Tuning a nanobody against a DUF134 protein

The target is a DUF134 domain-containing protein from an Oscillospiraceae bacterium: MPRPKKCRKVCRMPVADTFVANSAKGEAVVLTVDEYECIRLVDYQGFSQEQCAEYMQVSRATAQLICDTARKKLASALVNGYTIRIEGGDYHLCDGKETHCGCGGCQKYCQRKSDAE

The starting binder is a nanobody: EVQLVESGGGLVQTGGSLRLSCTASGSISSFDVMGWYRQVPGTQYELVAGIRDGDITAYEDSVKGRFTISRDNAKNTLYLQMNSLKPEDTGMYYCAGKALTSPKDSWGQGTQVTVSS

Numbering runs sequentially along each chain, without an antibody scheme. The site on the target spans a helical surface from Arg60 to Ser76, strand residues around Val30 and Glu87, and a basic loop near the N terminus. Every structure and outcome here is computed, and nothing has been measured. Each trial mutates the template, meaning the best design so far. That is initially the starting nanobody, which the prediction cannot place reliably on the target.

Trial 1. Tyr59 to Gly in CDR2, with Pro103 to Ile in CDR3, likely makes a poorer binder than the template. Neither design docks convincingly, so contacts cannot explain the difference.

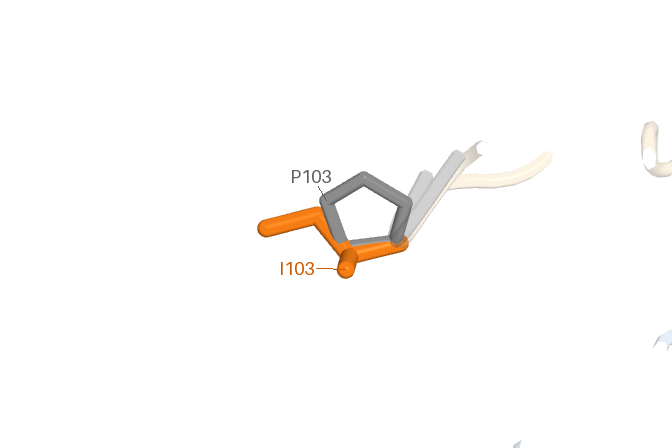
Pro103 to Ile, with no target residue near enough to draw; close-ups show old side chains in gray, new ones in orange and target residues in blue. Only one of the repeated predictions is pictured each time, with dashes for its possible hydrogen bonds; some don't hold up in repeat predictions, and the text doesn't count them.

Trial 2. Under Lys98 to Asp and Asp105 to Val, both in CDR3, predicted affinity moves downward. The loop trades a positive charge for a neutral side chain overall, but with the pose still uncertain, we cannot say why it fares worse.

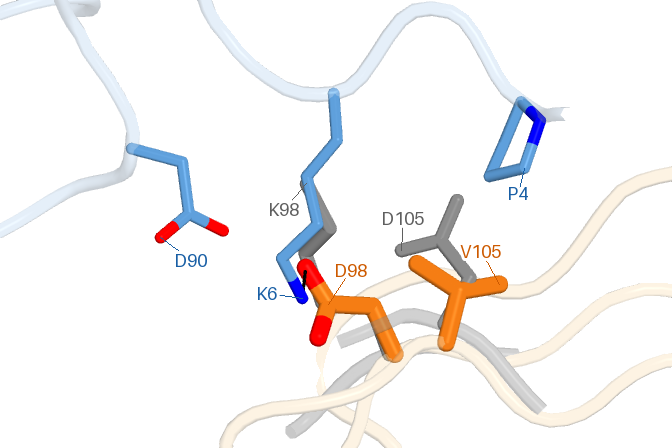
Lys98 to Asp and Asp105 to Val, with target Pro4, Lys6 and Asp90.

Trial 3. With Leu100 to Glu in CDR3, the binder is predicted to outperform the template. A credible pose now appears. Glu100 rests against target Val29 and Lys73, hydrogen bonds to Ser76, and pairs its backbone with that of Val30. An acid plausibly suits this polar, lysine-flanked spot better than leucine does. This becomes the template.

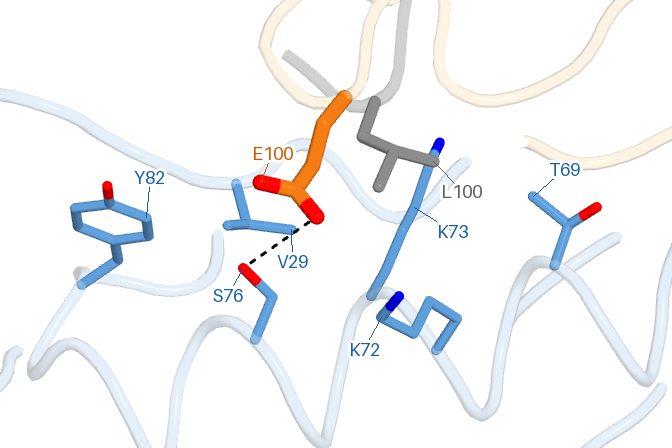
Leu100 to Glu, with target Val29, Lys72, Lys73 and Ser76.

Trial 4. Arg52 to Ile in CDR2 is computed to be favorable for binding. The arginine leaned on target Asp68, whereas isoleucine lies against Leu65, Asp68, Thr69 and Lys72. Binder Val33 also reaches target Thr69, binder Ala58 reaches target Gln64, and binder Lys98 no longer sits near the like charge of target Lys5. A compact nonpolar group probably lets the helix nestle closer. We keep it.

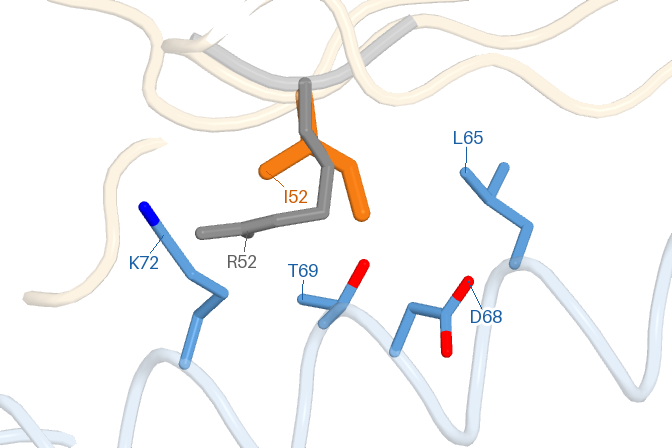
Arg52 to Ile, with target Leu65, Asp68, Thr69 and Lys72.

Trial 5. Thr57 to Ile in CDR2, with Thr101 to Ser in CDR3, gives a large predicted regression. In the template, Thr57 makes a backbone hydrogen bond to target Gln64, and Thr101 grazes target Ala28 and Val30. The variant has no dependable pose, and either mutation could be responsible.

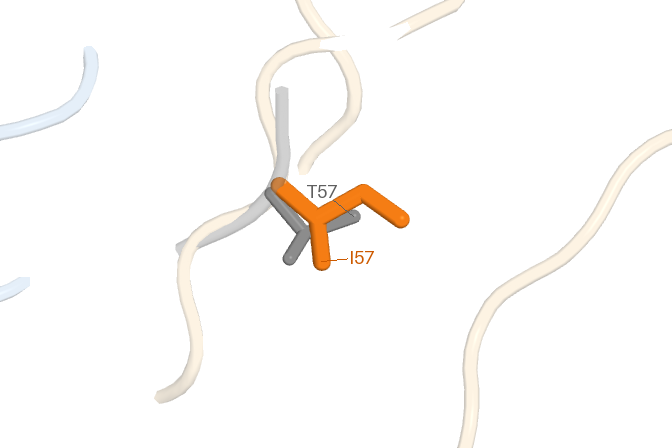
Thr57 to Ile, with no target residue near enough to draw.

Trial 6. For Asp105 to Pro in CDR3, the computed verdict is a heavy loss. The aspartate forms a salt bridge with target Lys5, despite lying near the acidic Asp90. Proline removes the charge and constrains the backbone, and either effect could explain why the pose becomes unreliable.

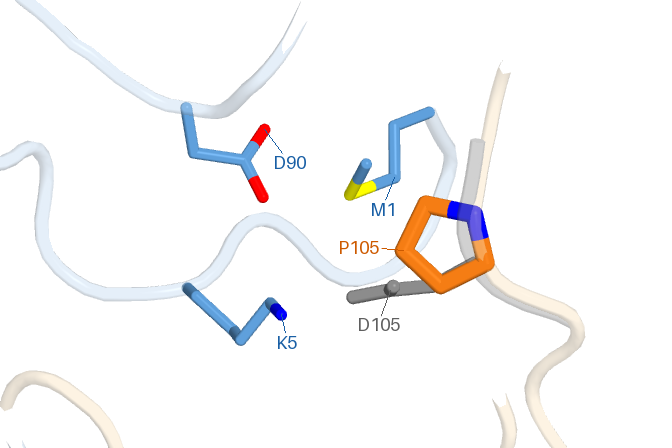
Asp105 to Pro, with target Met1, Lys5 and Asp90.

Trial 7. Thr101 to Gly likely makes a far poorer binder. Threonine only brushes target Ala28 and Val30, so lost contact hardly accounts for the loss of a clear pose. Perhaps glycine loosens the loop right beside binder Glu100.

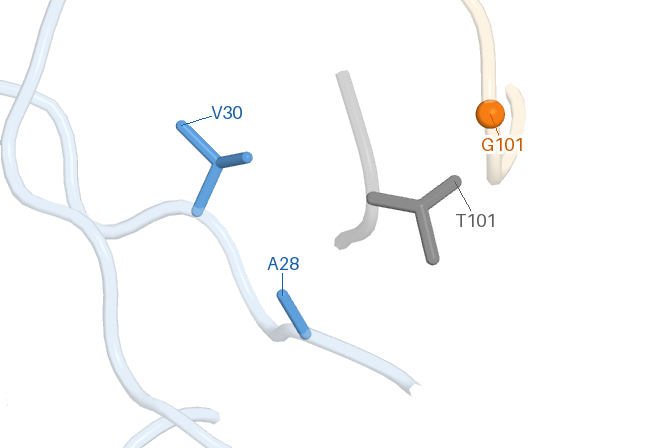
Thr101 to Gly, with target Ala28 and Val30.

Trial 8. Under Ile52 to Ser, Thr101 to Phe and Pro103 to Met, modelled affinity drops sharply. Serine gives up the nonpolar bulk that lay along the target helix. Larger groups replace Thr101, beside target Ala28, and Pro103, which sat against target Val30 and Glu87. The docking becomes uncertain, and we cannot separate the three effects.

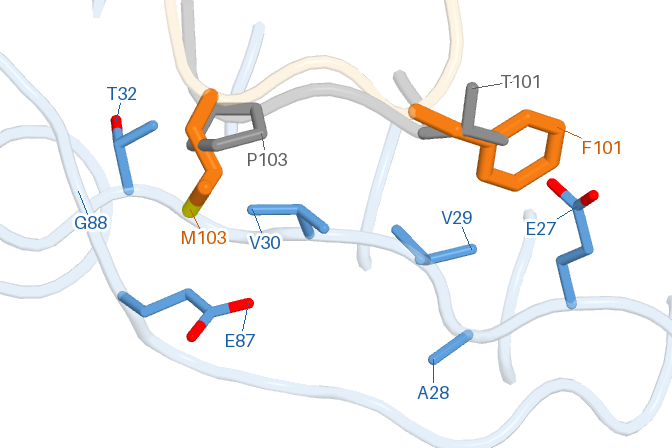
Thr101 to Phe and Pro103 to Met, with target Ala28, Val30, Thr32 and Glu87.

Trial 9. With Ser102 to Trp and Asp105 to Trp in CDR3, the binder is expected to underperform the template badly. Ser102 just skimmed target Val30, while Asp105 paired with target Lys5. No reliable pose remains, which could reflect the added bulk, the missing acid or both.

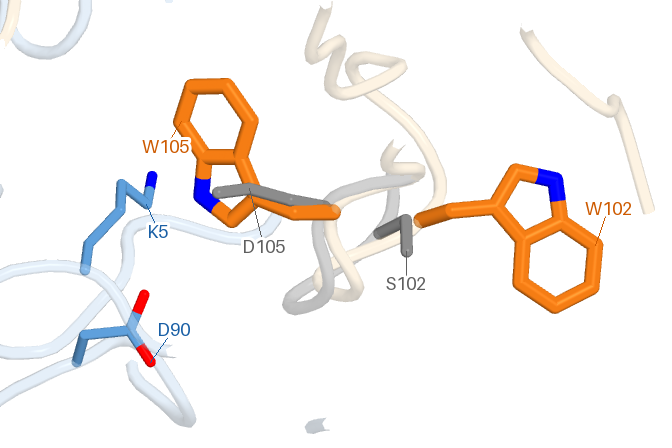
Ser102 to Trp and Asp105 to Trp, with target Lys5 and Asp90.

Trial 10. Ile51 to Val in CDR2 is predicted to be strongly unfavorable. Isoleucine makes only glancing contact with target Leu65, yet removing one carbon leaves the complex poorly defined. The contacts do not explain this, though the residue may support the loop from within.

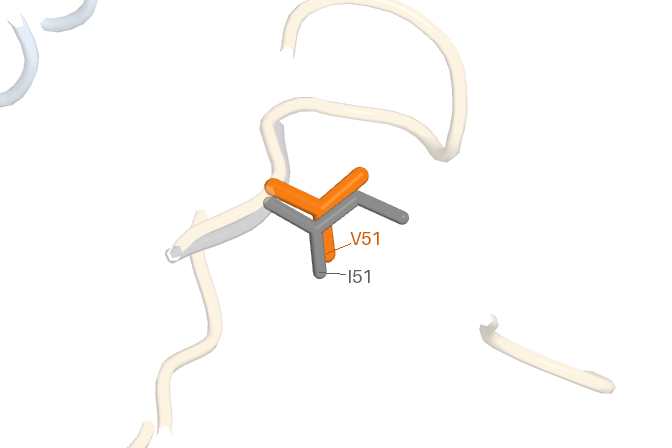
Ile51 to Val, with no target residue near enough to draw.

Trial 11. Ala58 to Gly in CDR2, with Pro103 to Val, gives a steep predicted regression. Ala58 rested on target Gln64, and Pro103 on target Val30 and Glu87. Both mutations free the backbone somewhat, and the pose becomes doubtful, but neither can be singled out.

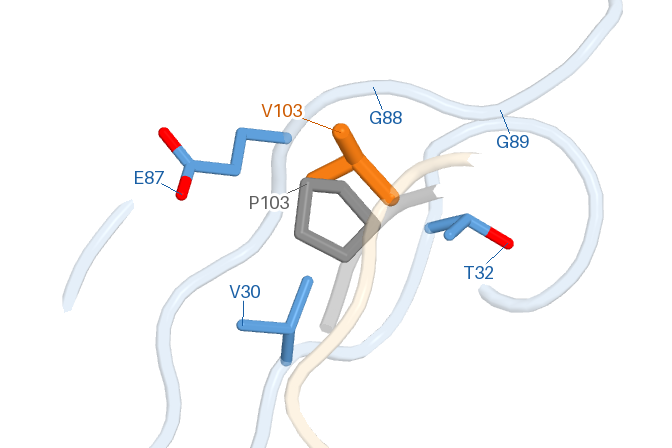
Pro103 to Val, with target Val30, Thr32 and Glu87.

Trial 12. For Gly50 to Ser and Ile51 to Val in CDR2, plus Thr101 to Arg, the computed verdict is a large loss. The first two positions lay lightly against target Leu65 and the third against Ala28 and Val30. The variant cannot be placed with confidence. Val51 alone has that effect, so we learn little about the other two.

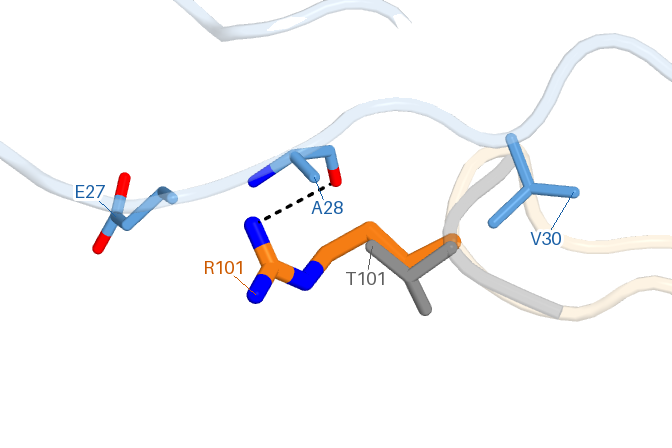
Thr101 to Arg, with target Glu27, Ala28 and Val30.

Trial 13. Asp105 to Asn likely makes a much poorer binder. Asparagine keeps roughly the same shape but cannot form the salt bridge to target Lys5, and the prediction no longer settles on a pose. This suggests that the charge itself matters, consistent with every other replacement tried here.

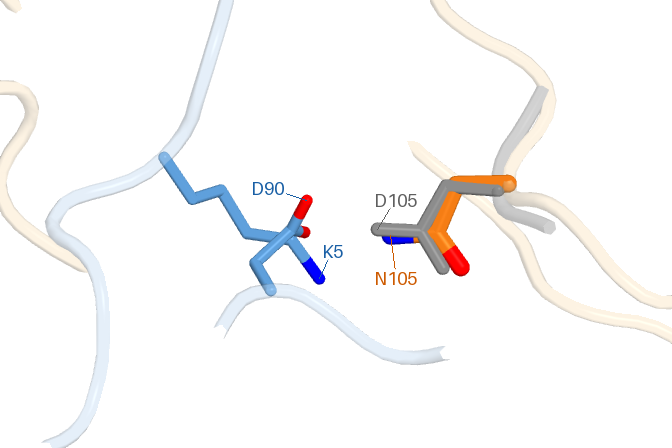
Asp105 to Asn, with target Lys5 and Asp90.

Trial 14. Under Asp53 to Ser in CDR2 and Pro103 to Ser, predicted affinity moves upward. Position 53 grazes target Lys72 both before and after. Proline's firm contact with target Val30 and Glu87 gives way to a lighter one that extends to Thr32, Gly88 and Gly89. These contacts do not clearly explain the gain or assign it to either serine. Both enter the template.

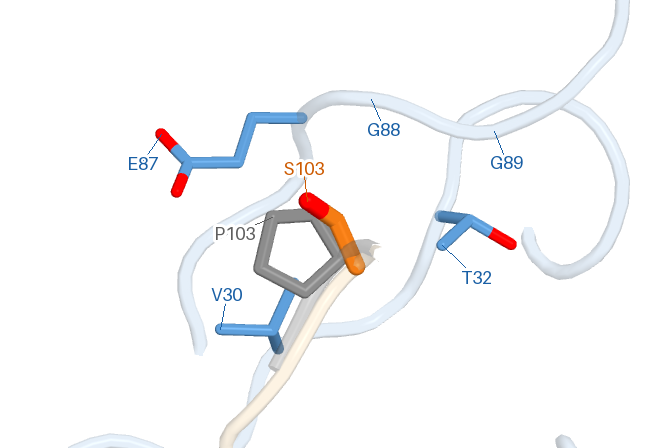
Pro103 to Ser, with target Val30, Thr32, Glu87, Gly88 and Gly89.

Trial 15. With Asp32 to Ala in CDR1, Ile56 to Ser in CDR2 and Lys98 to Arg, the binder is predicted to outperform the template. Asp32 only skimmed target Thr69, Lys72 and Lys73, whereas alanine settles against Lys73. Ser56 hydrogen bonds to target Asp68, where isoleucine merely rested. Lys98 formed a salt bridge with target Glu35 but, in this template, lay near Lys5 and Lys73. Arginine bridges both Glu35 and Asp90 and lies against target Thr32, though it remains near Lys5. Elsewhere, binder Ser103 closes on target Glu87 and binder Ile52 loses its packing on Lys72. Better pairing with the target's acids may be the reason, but the credit is shared. All three carry forward.

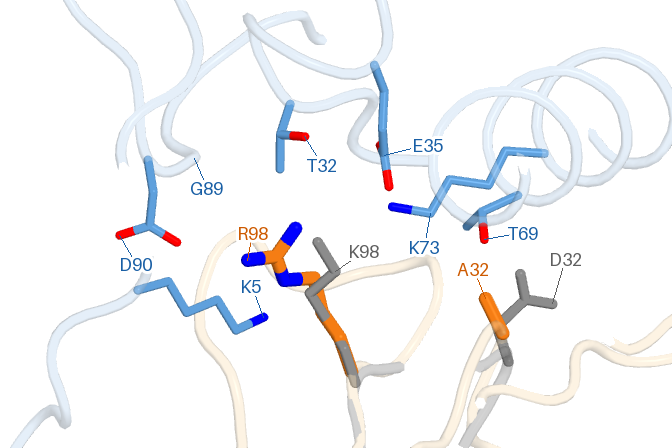
Asp32 to Ala and Lys98 to Arg, with target Lys5, Glu35, Lys73 and Asp90.

Trial 16. Ser102 to Ala is computed to be about neutral for binding. Both residues brush target Val30 and Lys73. Alanine adds a light touch on target Thr32, and binder Ser103 gains a backbone hydrogen bond to Gly89. The hydroxyl seems dispensable, but the template stays as it is.

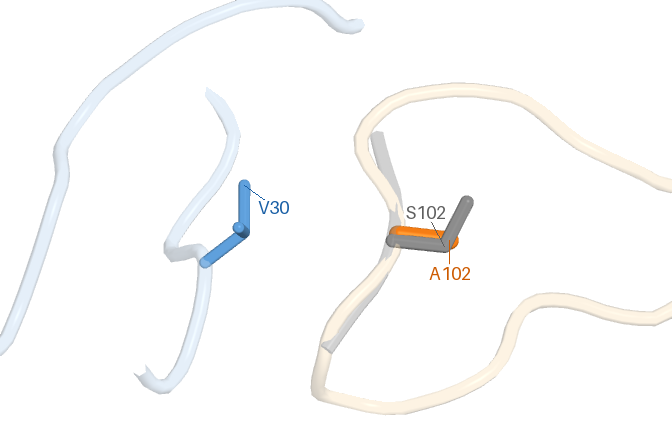
Ser102 to Ala, with target Val30.

Trial 17. Gly50 to Met is a severe predicted regression from the template. Glycine sits just within reach of target Leu65, and with methionine there is no trustworthy pose. There may simply be no room for a side chain.

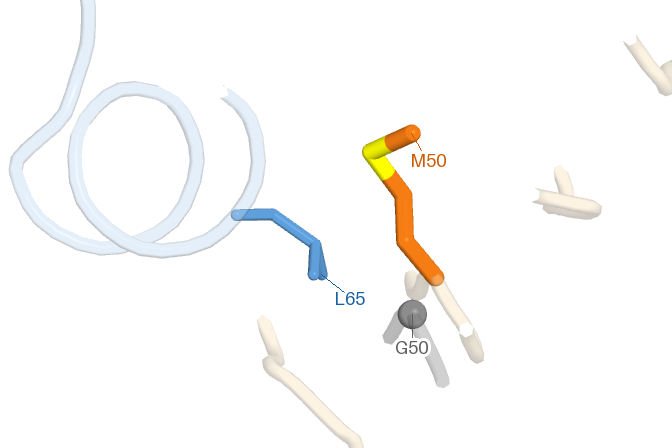
Gly50 to Met, with target Leu65.

Trial 18. For Thr101 to Ile, the computed verdict is neutral, and the template keeps threonine. Both residues graze target Ala28 and Val30. Both also branch at the beta carbon, unlike the others tried here, so shape may matter more than the hydroxyl.

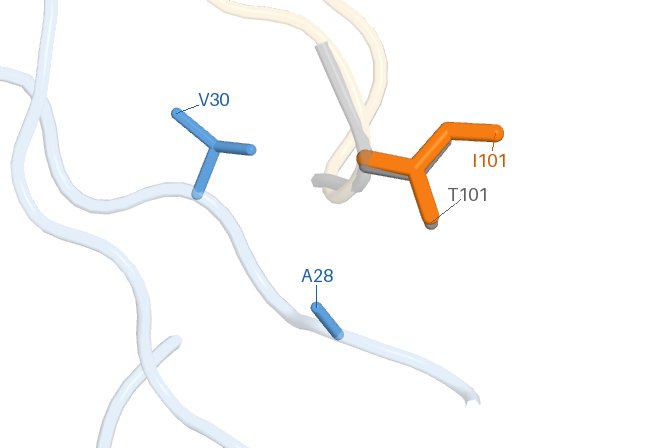
Thr101 to Ile, with target Ala28 and Val30.

The best design comes from trial 15. It has a confidently modelled interface and is predicted to bind far better than the start: EVQLVESGGGLVQTGGSLRLSCTASGSISSFAVMGWYRQVPGTQYELVAGIISGDSTAYEDSVKGRFTISRDNAKNTLYLQMNSLKPEDTGMYYCAGRAETSSKDSWGQGTQVTVSS

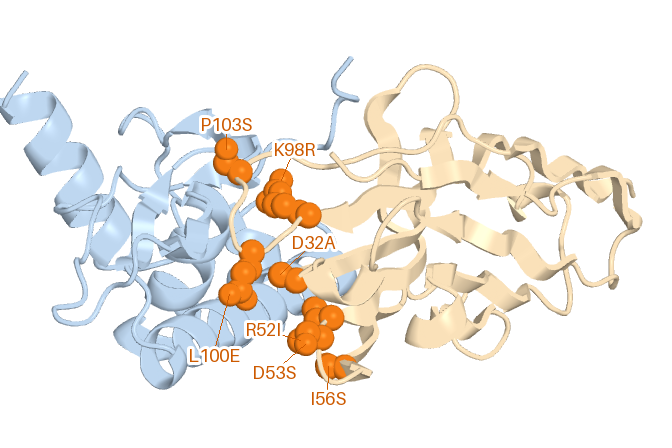
The final complex, with the target in pale blue, the binder in pale orange and side chains that differ from the start as orange spheres.

So what does this target want? In CDR3, the predictions favor an acid at binder position 100, beside target Lys73 and Ser76, and another at 105, facing target Lys5. Arginine at binder 98 spans target Glu35 and Asp90, although it was never tested alone.

Along the helix, they favor nonpolar isoleucine at binder 52. The best design also has a small hydrogen bond donor at 56 for target Asp68, and small side chains at binder 32, 53 and 103, all introduced in combinations. The unmutated framework contributes too: binder Tyr37, Tyr45, Tyr94 and Trp107 meet target Arg3 and Lys5, binder Leu47 covers target Ala61 and Leu65, and binder Asp61 pairs with target Arg60.

The predictions argue against neutralizing binder Asp105, shortening Ile51, putting bulk at Gly50 or stripping Thr101 to glycine. At those last three positions, a residue that hardly meets the target can still matter greatly to the modelled complex.